# Minibinder design against a phosphoglycerate mutase

The target is phosphoglycerate mutase from Candidatus Woesebacteria, possibly a single domain of it: MIFYLFRHGDTYCSKYGYPYGKQIESAEIIHDGVSQAKEIAAKLDKEEVGVIYSSPIKRCVQTVEIIKKEVPAIEVVFSQRLEEEKVSRGLENLKDLTQRIKAFLDEIKTVESEKVGVCSHGWPLAVIIAILKKRNILKFDLSNYPKCGELVLIDTE

The starting design is a helical minibinder of 92 residues: DVEEEVESLLSEMKELYKKEYKKAPAKKNPEELKKVREKLMRMFQKVLNAINEYIENNGDVDEDELIDHVFDLAKERMGDHYEEFLAVIFAD

Structure prediction before any mutation:
Amino acid sequence: MIFYLFRHGDTYCSKYGYPYGKQIESAEIIHDGVSQAKEIAAKLDKEEVGVIYSSPIKRCVQTVEIIKKEVPAIEVVFSQRLEEEKVSRGLENLKDLTQRIKAFLDEIKTVESEKVGVCSHGWPLAVIIAILKKRNILKFDLSNYPKCGELVLIDTE
Amino acid sequence: DVEEEVESLLSEMKELYKKEYKKAPAKKNPEELKKVREKLMRMFQKVLNAINEYIENNGDVDEDELIDHVFDLAKERMGDHYEEFLAVIFAD
């Protein structure tokens, strides 16, 4: 299976390094984020990627909706396991993030598709990369995730 | 030793967060805040690296229990700032 990993298009927060705070679910992509989503769509179309698994968080939804408009043949499947860390008392830590990402990857390993897109957030994508490269999560650089507009390809075969 | 190193790093991260994000965020331009966030992320990565080196050198350690302990220490050290600190680190 070949994984095509990407973040949502830029928001104000991702572009300028601000925390989302209370807007973690409602933050929208900005104009640069629209252009980034179209560039990703062109690459996924060229690679003949037929399915995207996406976080249901608004900035990811907006990104994959633009991709779907550009490449109508792509199927989009939402998974809550791809969501970003929600910051409040008692929200998940790195261990809980790793467990839900492992569960996501175990679930999609059984699909027949050979090429899968994954739209998510910074740390979830860093954990995906570490698991797919069979690296220890504690040794992995958790800042090693796709920048907005980048596509990271990992062939697990 | 690893606990002392982790606690020292967490204390430095708390002071950097309070100084740069809590007390004076409006007076910094976006590039300065981005650099502070990157520094906080690198410091947290040093915490993870220190734990991993300890696990490699001490084969009897349960990794899951050690990770849980480090996050409990972070929660204890950050107190009311724990959720805000995580928001800074997880900002994407």
């Amino acid at each position: 299976m070949i994984f095509y990993l990407f973040r949502h298009g830029d928001t104000y927060c991702s572009k300028y390094g601000y925390p989302y705070g209370k807007q973690i679910e409602s933050a929208e992509i900005i104009h640069d984020g629209v252009s980034q989503a179209k560039e990703i769509a062109a690459k996924l179309d060229k690679e003949e990627v037929g399915v995207i698994y996406s976080s249901p968080i608004k900035r990811c939804v907006q990104t994959v909706e633009i991709i779907k408009k550009e490449v109508p043949a792509i199927e989009v499947v939402f998974s809550q396991r791809l969501e970003e860390e929600k910051v409040s008392r008692g929200l998940e830590n790195l261990k809980d993030l790793t467990q839900r990402i492992k569960a996501f990857l175990d679930e999609i390993k059984t699909v027949e598709s050979e090429k899968v897109g994954v739209c998510s957030h910074g740390w979830p994508l860093a954990v995906i990369i570490a698991i797919l490269k069979k690296r220890n999560i504690l040794k992995f650089d958790l800042s090693n995730y796709p920048k907005c507009g980048e596509l990271v390809l990992i062939d697990t075969e | 030793d690893v606990e002392e190193e982790v606690e020292s790093l967490l204390s430095e991260m708390k002071e950097l967060y309070k100084k740069e994000y809590k007390k004076a965020p409006a007076k910094k331009n976006p590039e300065e805040l981005k650099k502070v966030r990157e520094k906080l992320m690198r410091m947290f990565q040093k915490v993870l690296n220190a734990i991993n080196e300890y696990i490699e050198n001490n084969g009897d350690v349960d990794e899951d229990e050690l990770i849980d302990h480090v996050f409990d220490l972070a929660k204890e050290r950050m107190g009311d700032h724990y959720e805000e600190f995580l928001a800074v680190i997880f900002a994407d």

The site spans several target helices and loops, along with R7 on a strand. One stretch runs from Y12 to I24 and is rich in tyrosine. Another, from E84 to K95, is largely polar. Helical W123, the loop from N136 to L142, and Y145 add aromatic and aliphatic surface.

All structures and binding outcomes here are computational estimates, and none has been measured. Each variant is made from the best design so far, the incumbent, and compared with it. The starting design, which has no reliably predicted position on the target, is the first incumbent.

## 1. R37S and N52I

With R37S and N52I, both in binder helix 2, the design comes out behind in the prediction. One substitution removes a long, positive side chain, and the other replaces an amide with a branched hydrocarbon. Neither design docks reliably, so contacts cannot explain the decline or assign it to either change. The starting design stays.

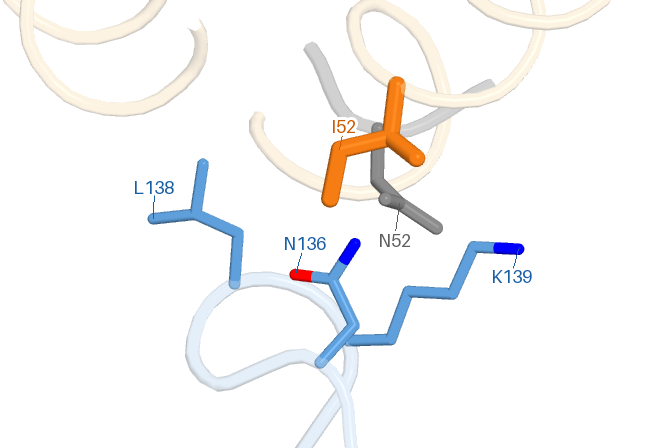
N52I is shown with target N136, L138 and K139, with the old side chain gray, the new one orange and the target's residues blue. Throughout, dashed lines are the polar contacts of just the one model drawn; the text goes by what most predictions agree on, which may be fewer bonds.

## 2. D80N

D80N, in a binder loop, leaves the prediction about level. Asparagine keeps the size of aspartate while dropping its negative charge, but the binder's placement is as uncertain as before. The substitution is not kept.

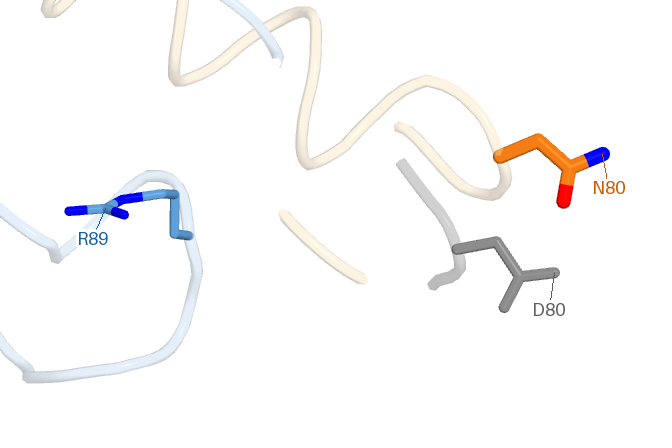
D80N is shown with target R89.

## 3. M41F

M41F in helix 2 is expected to give a weaker binder. A flexible side chain becomes a rigid ring, which may be harder to accommodate, although there is no dependable docked model in which to check this. M41 remains.

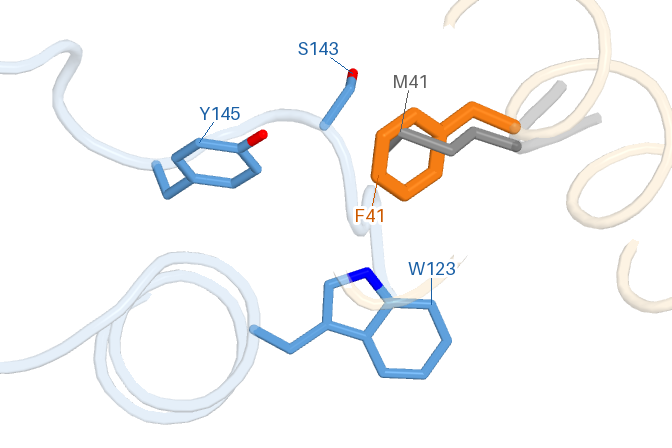
M41F is shown with target W123, S143 and Y145.

## 4. N49D and I67E

Combining N49D in helix 2 with I67E in helix 3 makes little difference to the prediction. Both add negative charge, and the second also removes a hydrophobic side chain. The binder still finds no settled position, so this says little about what either site prefers. Neither is carried forward.

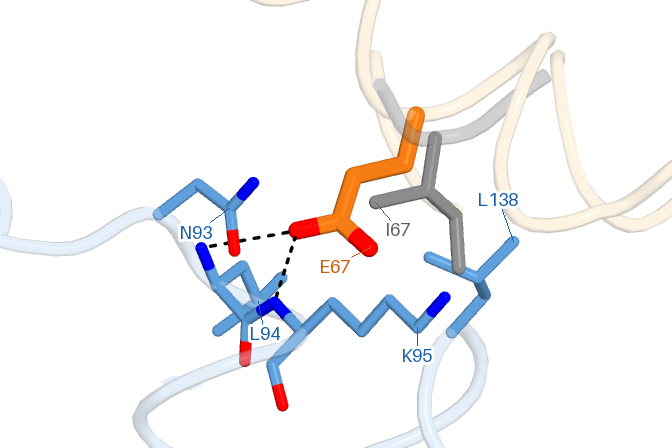
I67E is shown with target N93, L94, K95 and L138.

## 5. P30H

With P30H, near the start of helix 2, the modelled interface improves. The binder now has a well-defined position, in which H30 rests against target Y16 and Y18 and forms a hydrogen bond with Y18.

Histidine suits a tyrosine patch because it offers both a flat ring for packing and nitrogens for hydrogen bonding, while the proline side chain has no polar group. That combination plausibly anchors this end of the helix, though removing proline may also affect the backbone. This variant becomes the incumbent.

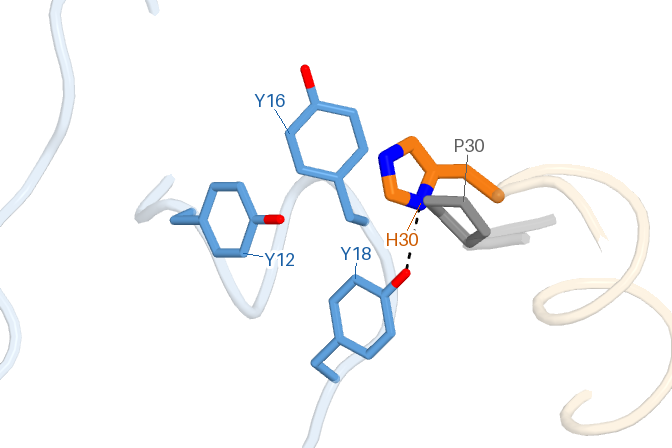
P30H is shown with target Y12, Y16 and Y18.

## 6. F71I and E83S

F71I in helix 3 and E83S in helix 4 together put the design behind in the prediction. In the incumbent, F71 lies against target L94, and E83 against target S88 and R89. Both replacements are smaller, and the variant no longer docks convincingly. Lost reach toward this part of the target is a reasonable explanation, but either substitution could be responsible. Both are dropped.

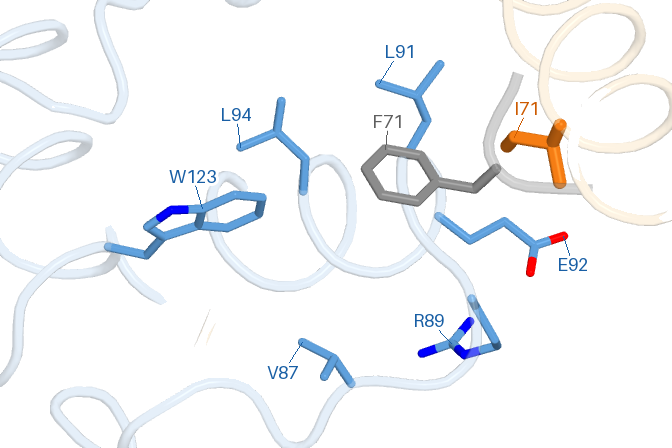
F71I is shown with target V87, R89, L91, E92, L94 and W123.

## 7. A87I

The modelled interface deteriorates with A87I in helix 4. Binder A87 only grazes target P19 and S88, and with isoleucine the binder's placement becomes uncertain. A light contact need not mean there is room to fill: a bulky, β-branched side chain may crowd these neighbours or sit less well in the helix. Alanine stays.

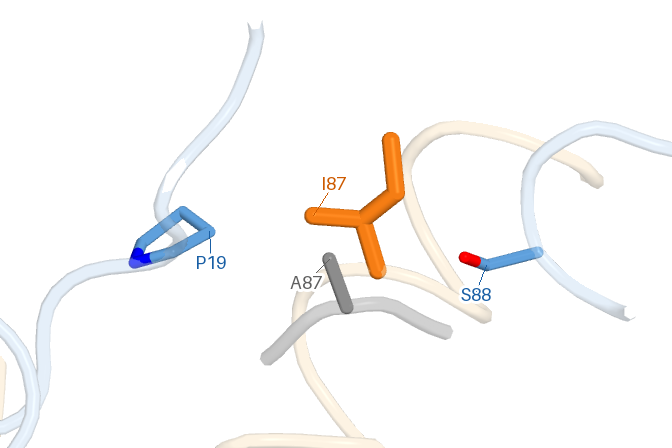
A87I is shown with target P19 and S88.

## 8. F44I

F44I in helix 2 comes out behind in the prediction. The incumbent's F44 makes a hydrophobic contact with target L142, whereas the variant has no reliable docked arrangement. Isoleucine is also hydrophobic, so the likelier difficulty is its shorter, branched shape. The incumbent is unchanged.

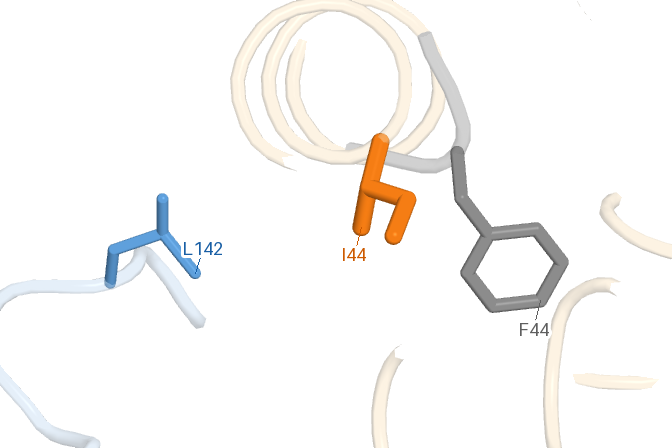
F44I is shown with target L142.

## 9. F44M

F44M, at the same position, is expected to bind about as well as the incumbent. Methionine preserves the contact with target L142. Elsewhere, binder D64 gains a salt bridge with target K95, and the backbone of binder D92 gains a hydrogen bond to target H8, without a net benefit.

Set beside F44I, this suggests that position 44 needs nonpolar reach and can do without an aromatic ring. With no clear gain, F44 is retained.

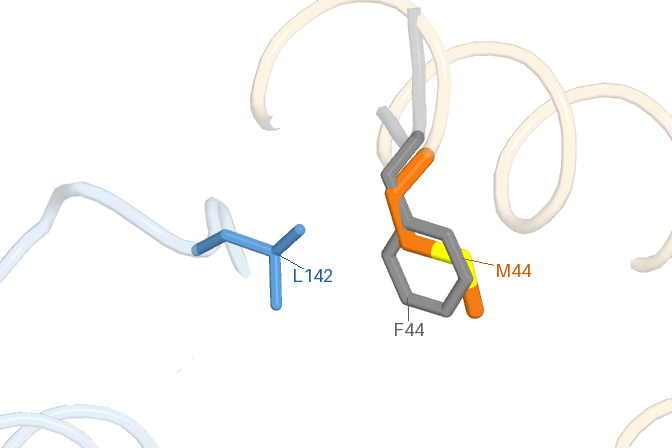
F44M is shown with target L142.

## 10. H30I

H30I is predicted to make a weaker binder. It removes the ring that meets target Y16 and Y18 and the hydrogen bond to Y18, and the binder loses its defined position. Since neither proline nor isoleucine supports docking here, the benefit of H30 probably comes from histidine's own chemistry, beyond simply replacing proline. H30 stays.

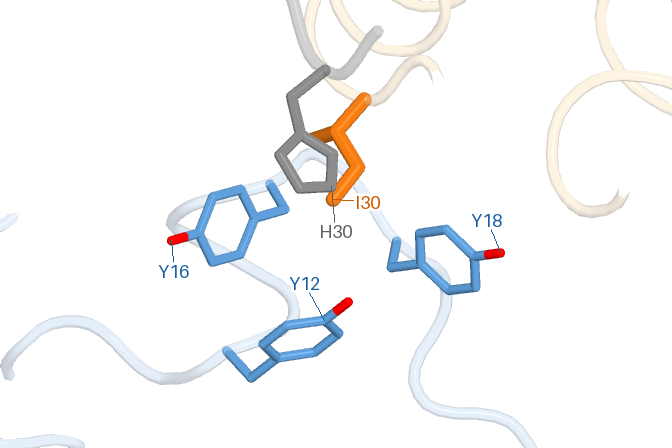
H30I is shown with target Y12, Y16 and Y18.

## 11. L48R

With L48R in helix 2, the modelled interface deteriorates sharply. Binder L48 sits against target L142 in the incumbent, and the arginine variant cannot be placed with confidence. Putting a large charged group into a leucine-to-leucine contact is likely to be costly, because the charge must give up water. The same target loop also carries K139, which could add repulsion. The substitution is discarded.

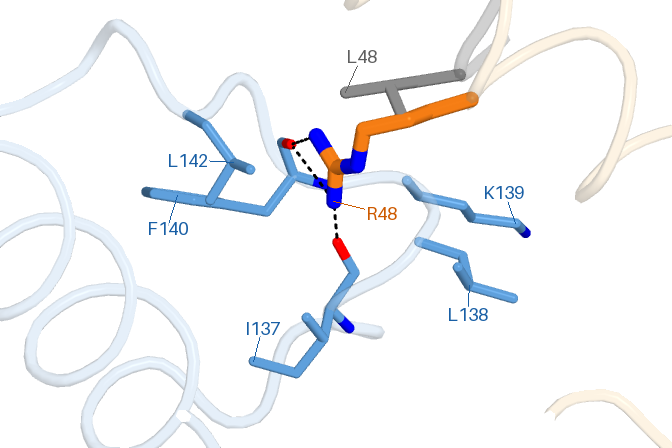
L48R is shown with target I137, L138, K139, F140 and L142.

## 12. E63H and F90M

E63H in helix 3 and F90M in helix 4 leave the modelled interface about even with the incumbent's. E63 forms a hydrogen bond with target N136, while H63 has no lasting contact. F90 lies against target W123 and L142; M90 keeps W123 but exchanges L142 for E85 and V87.

Other contacts shift too. Binder M41 meets target S143, binder Q45 bonds to the backbone of target L138, and the salt bridge from binder D64 to target K95 appears. Binder F44 leaves target L142, and binder D92 loses its hydrogen bond to the backbone of target G122. The gains and losses may roughly cancel, and neither substitution is kept.

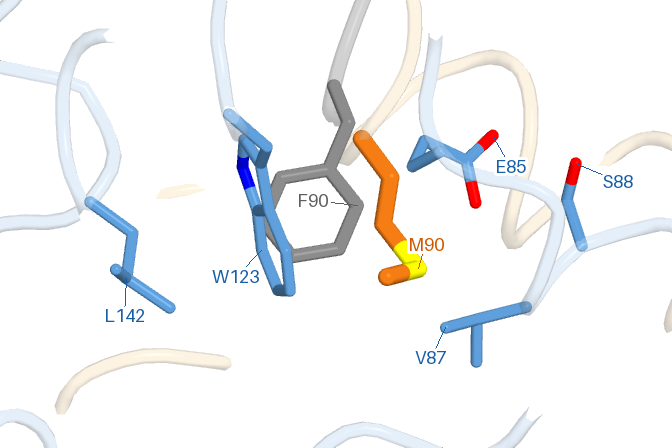
F90M is shown with target E85, V87, S88, W123 and L142.

## 13. F44L and D92E

The pair F44L and D92E comes out behind in the prediction. In the incumbent, F44 contacts target L142, while D92, the binder's last residue, sits in a polar network. It forms salt bridges with target R7 and R59, and hydrogen bonds with target H8, H121 and the backbone of G122. Its own backbone bonds to target Y20, and the like charge of target E84 is close by.

The variant has no dependable position. Glutamate's extra methylene could push the carboxylate out of register, and leucine, like isoleucine, may lack the reach needed at position 44. The two effects cannot be separated, and both substitutions are dropped.

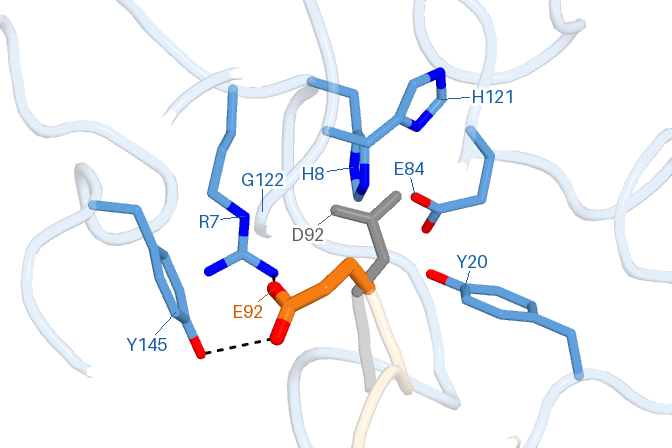
D92E is shown with target R7, H8, Y20, E84, H121, G122 and Y145.

## 14. K34E

K34E in helix 2 is expected to give a much weaker binder. K34 only brushes target K15 and Y16, yet reversing its charge leaves the binder without a defined position. These light contacts do not explain so large an effect, and a glutamate near target K15 might even have seemed attractive. A disturbance within the binder is possible but unproven. K34 remains.

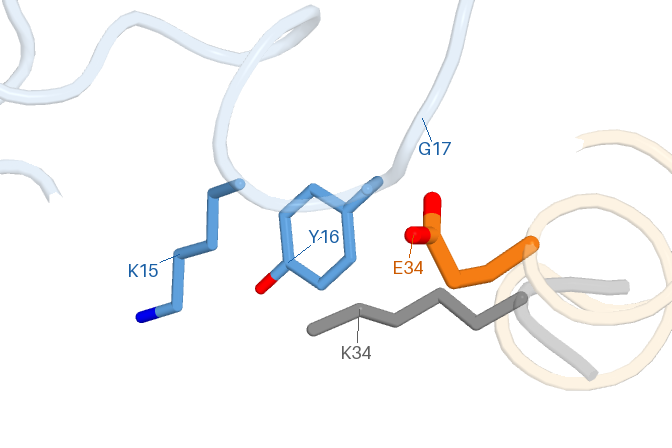
K34E is shown with target K15, Y16 and G17.

## 15. D68N and F90Y

The modelled interface deteriorates when D68N in helix 3 is combined with F90Y in helix 4. D68 has no persistent target contact, while F90 lies against target W123 and L142. The variant no longer docks reliably. Tyrosine's hydroxyl may fit poorly in a nonpolar spot where methionine appeared tolerable, but an indirect effect of D68N cannot be excluded. Neither is retained.

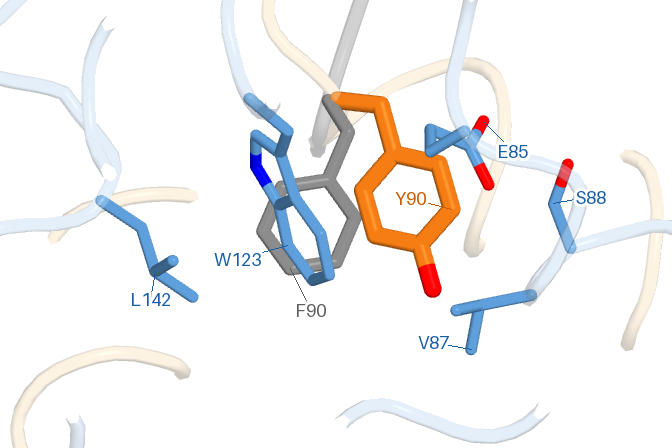
F90Y is shown with target E85, V87, S88, W123 and L142.

## 16. N49H and E63Q

With N49H in helix 2 and E63Q in helix 3, the design comes out ahead in the prediction. N49 has no lasting target contact, and H49 makes a slight one with target L138. Position 63 trades its hydrogen bond to target N136 for packing against L138. Binder L48 also reaches L138, binder M41 meets target S143, and binder D64 pairs with target K95.

That salt bridge also appears in variants 9 and 12 without a net gain, so the gathering of side chains around L138 is the more persuasive explanation. Neutral glutamine may sit beside a leucine more easily than glutamate does, though neither substitution is tested alone. Both are carried into the new incumbent.

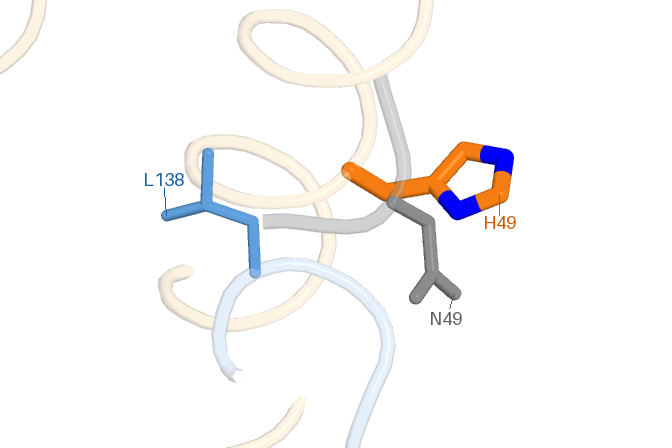
N49H is shown with target L138.

## 17. A91D

With A91D, in the binder's C-terminal loop, the modelled interface improves greatly. A91 makes only glancing contact with target Y145. D91 instead lies against target P19 and Y20 and forms hydrogen bonds with the backbone of Y20 and G21, while its own backbone bonds to target E85. A short carboxylate is a good acceptor for a loop's backbone amides, which apparently outweighs the nearby negative charges of target E84 and E85.

Helix 2 adjusts as well. Binder M41 moves from target S143 to Y145, and binder R42 meets target L142. Binder Q45 now rests against target F140 but loses its hydrogen bond to that residue's backbone, and binder N52 loses one to target N136. The substitution is kept.

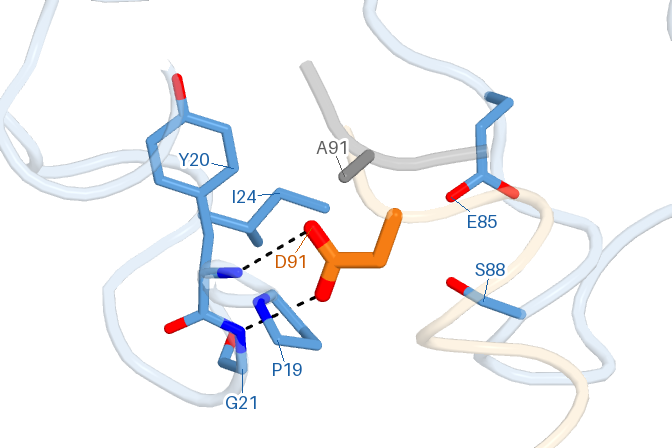
A91D is shown with target P19, Y20, G21, I24, E85 and S88.

## The final design

The best design overall carries P30H, N49H, E63Q and A91D. It has a confidently predicted interface and is expected to be a much stronger binder than the starting design.

Its sequence is: DVEEEVESLLSEMKELYKKEYKKAPAKKNHEELKKVREKLMRMFQKVLHAINEYIENNGDVDQDELIDHVFDLAKERMGDHYEEFLAVIFDD

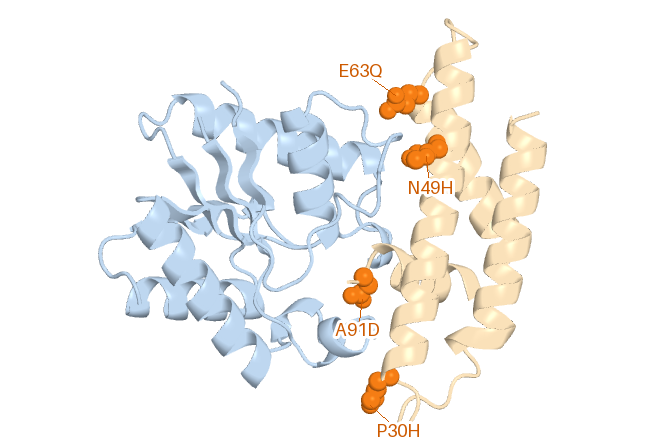
The final complex is shown with the target pale blue, the binder pale orange and the side chains that differ from the start as orange spheres.

## What this target wants from a binder

The predictions favor polar anchors at the start of helix 2 and at the C-terminus. The best-supported choices are histidine at binder position 30, against target Y16 and Y18, and aspartate at 91, against the backbone of target Y20 and G21. Binder D92 is worth keeping too: in the final model it forms a salt bridge with target R7 and a hydrogen bond with target Y145.

They also favor nonpolar packing around target W123 and the loop containing L138, F140 and L142. Binder M41, F44 and F90 meet W123 in the final model, and binder L48 covers L138 and F140. Methionine is tolerated at 44, and apparently at 90. Binder H49 and Q63 are favored as a pair beside that loop. Salt bridges from binder E56 to target K139 and from binder D64 to target K95 are present, but their individual value is untested.

The predictions argue most strongly against arginine at binder position 48 and glutamate at 34. They also disfavor isoleucine at 30, 44 and 87 and, on less certain structural grounds, phenylalanine at 41. R37S, N52I, F71I, E83S, F44L, D92E, D68N and F90Y fall behind only as members of pairs, so each calls for caution without being ruled out.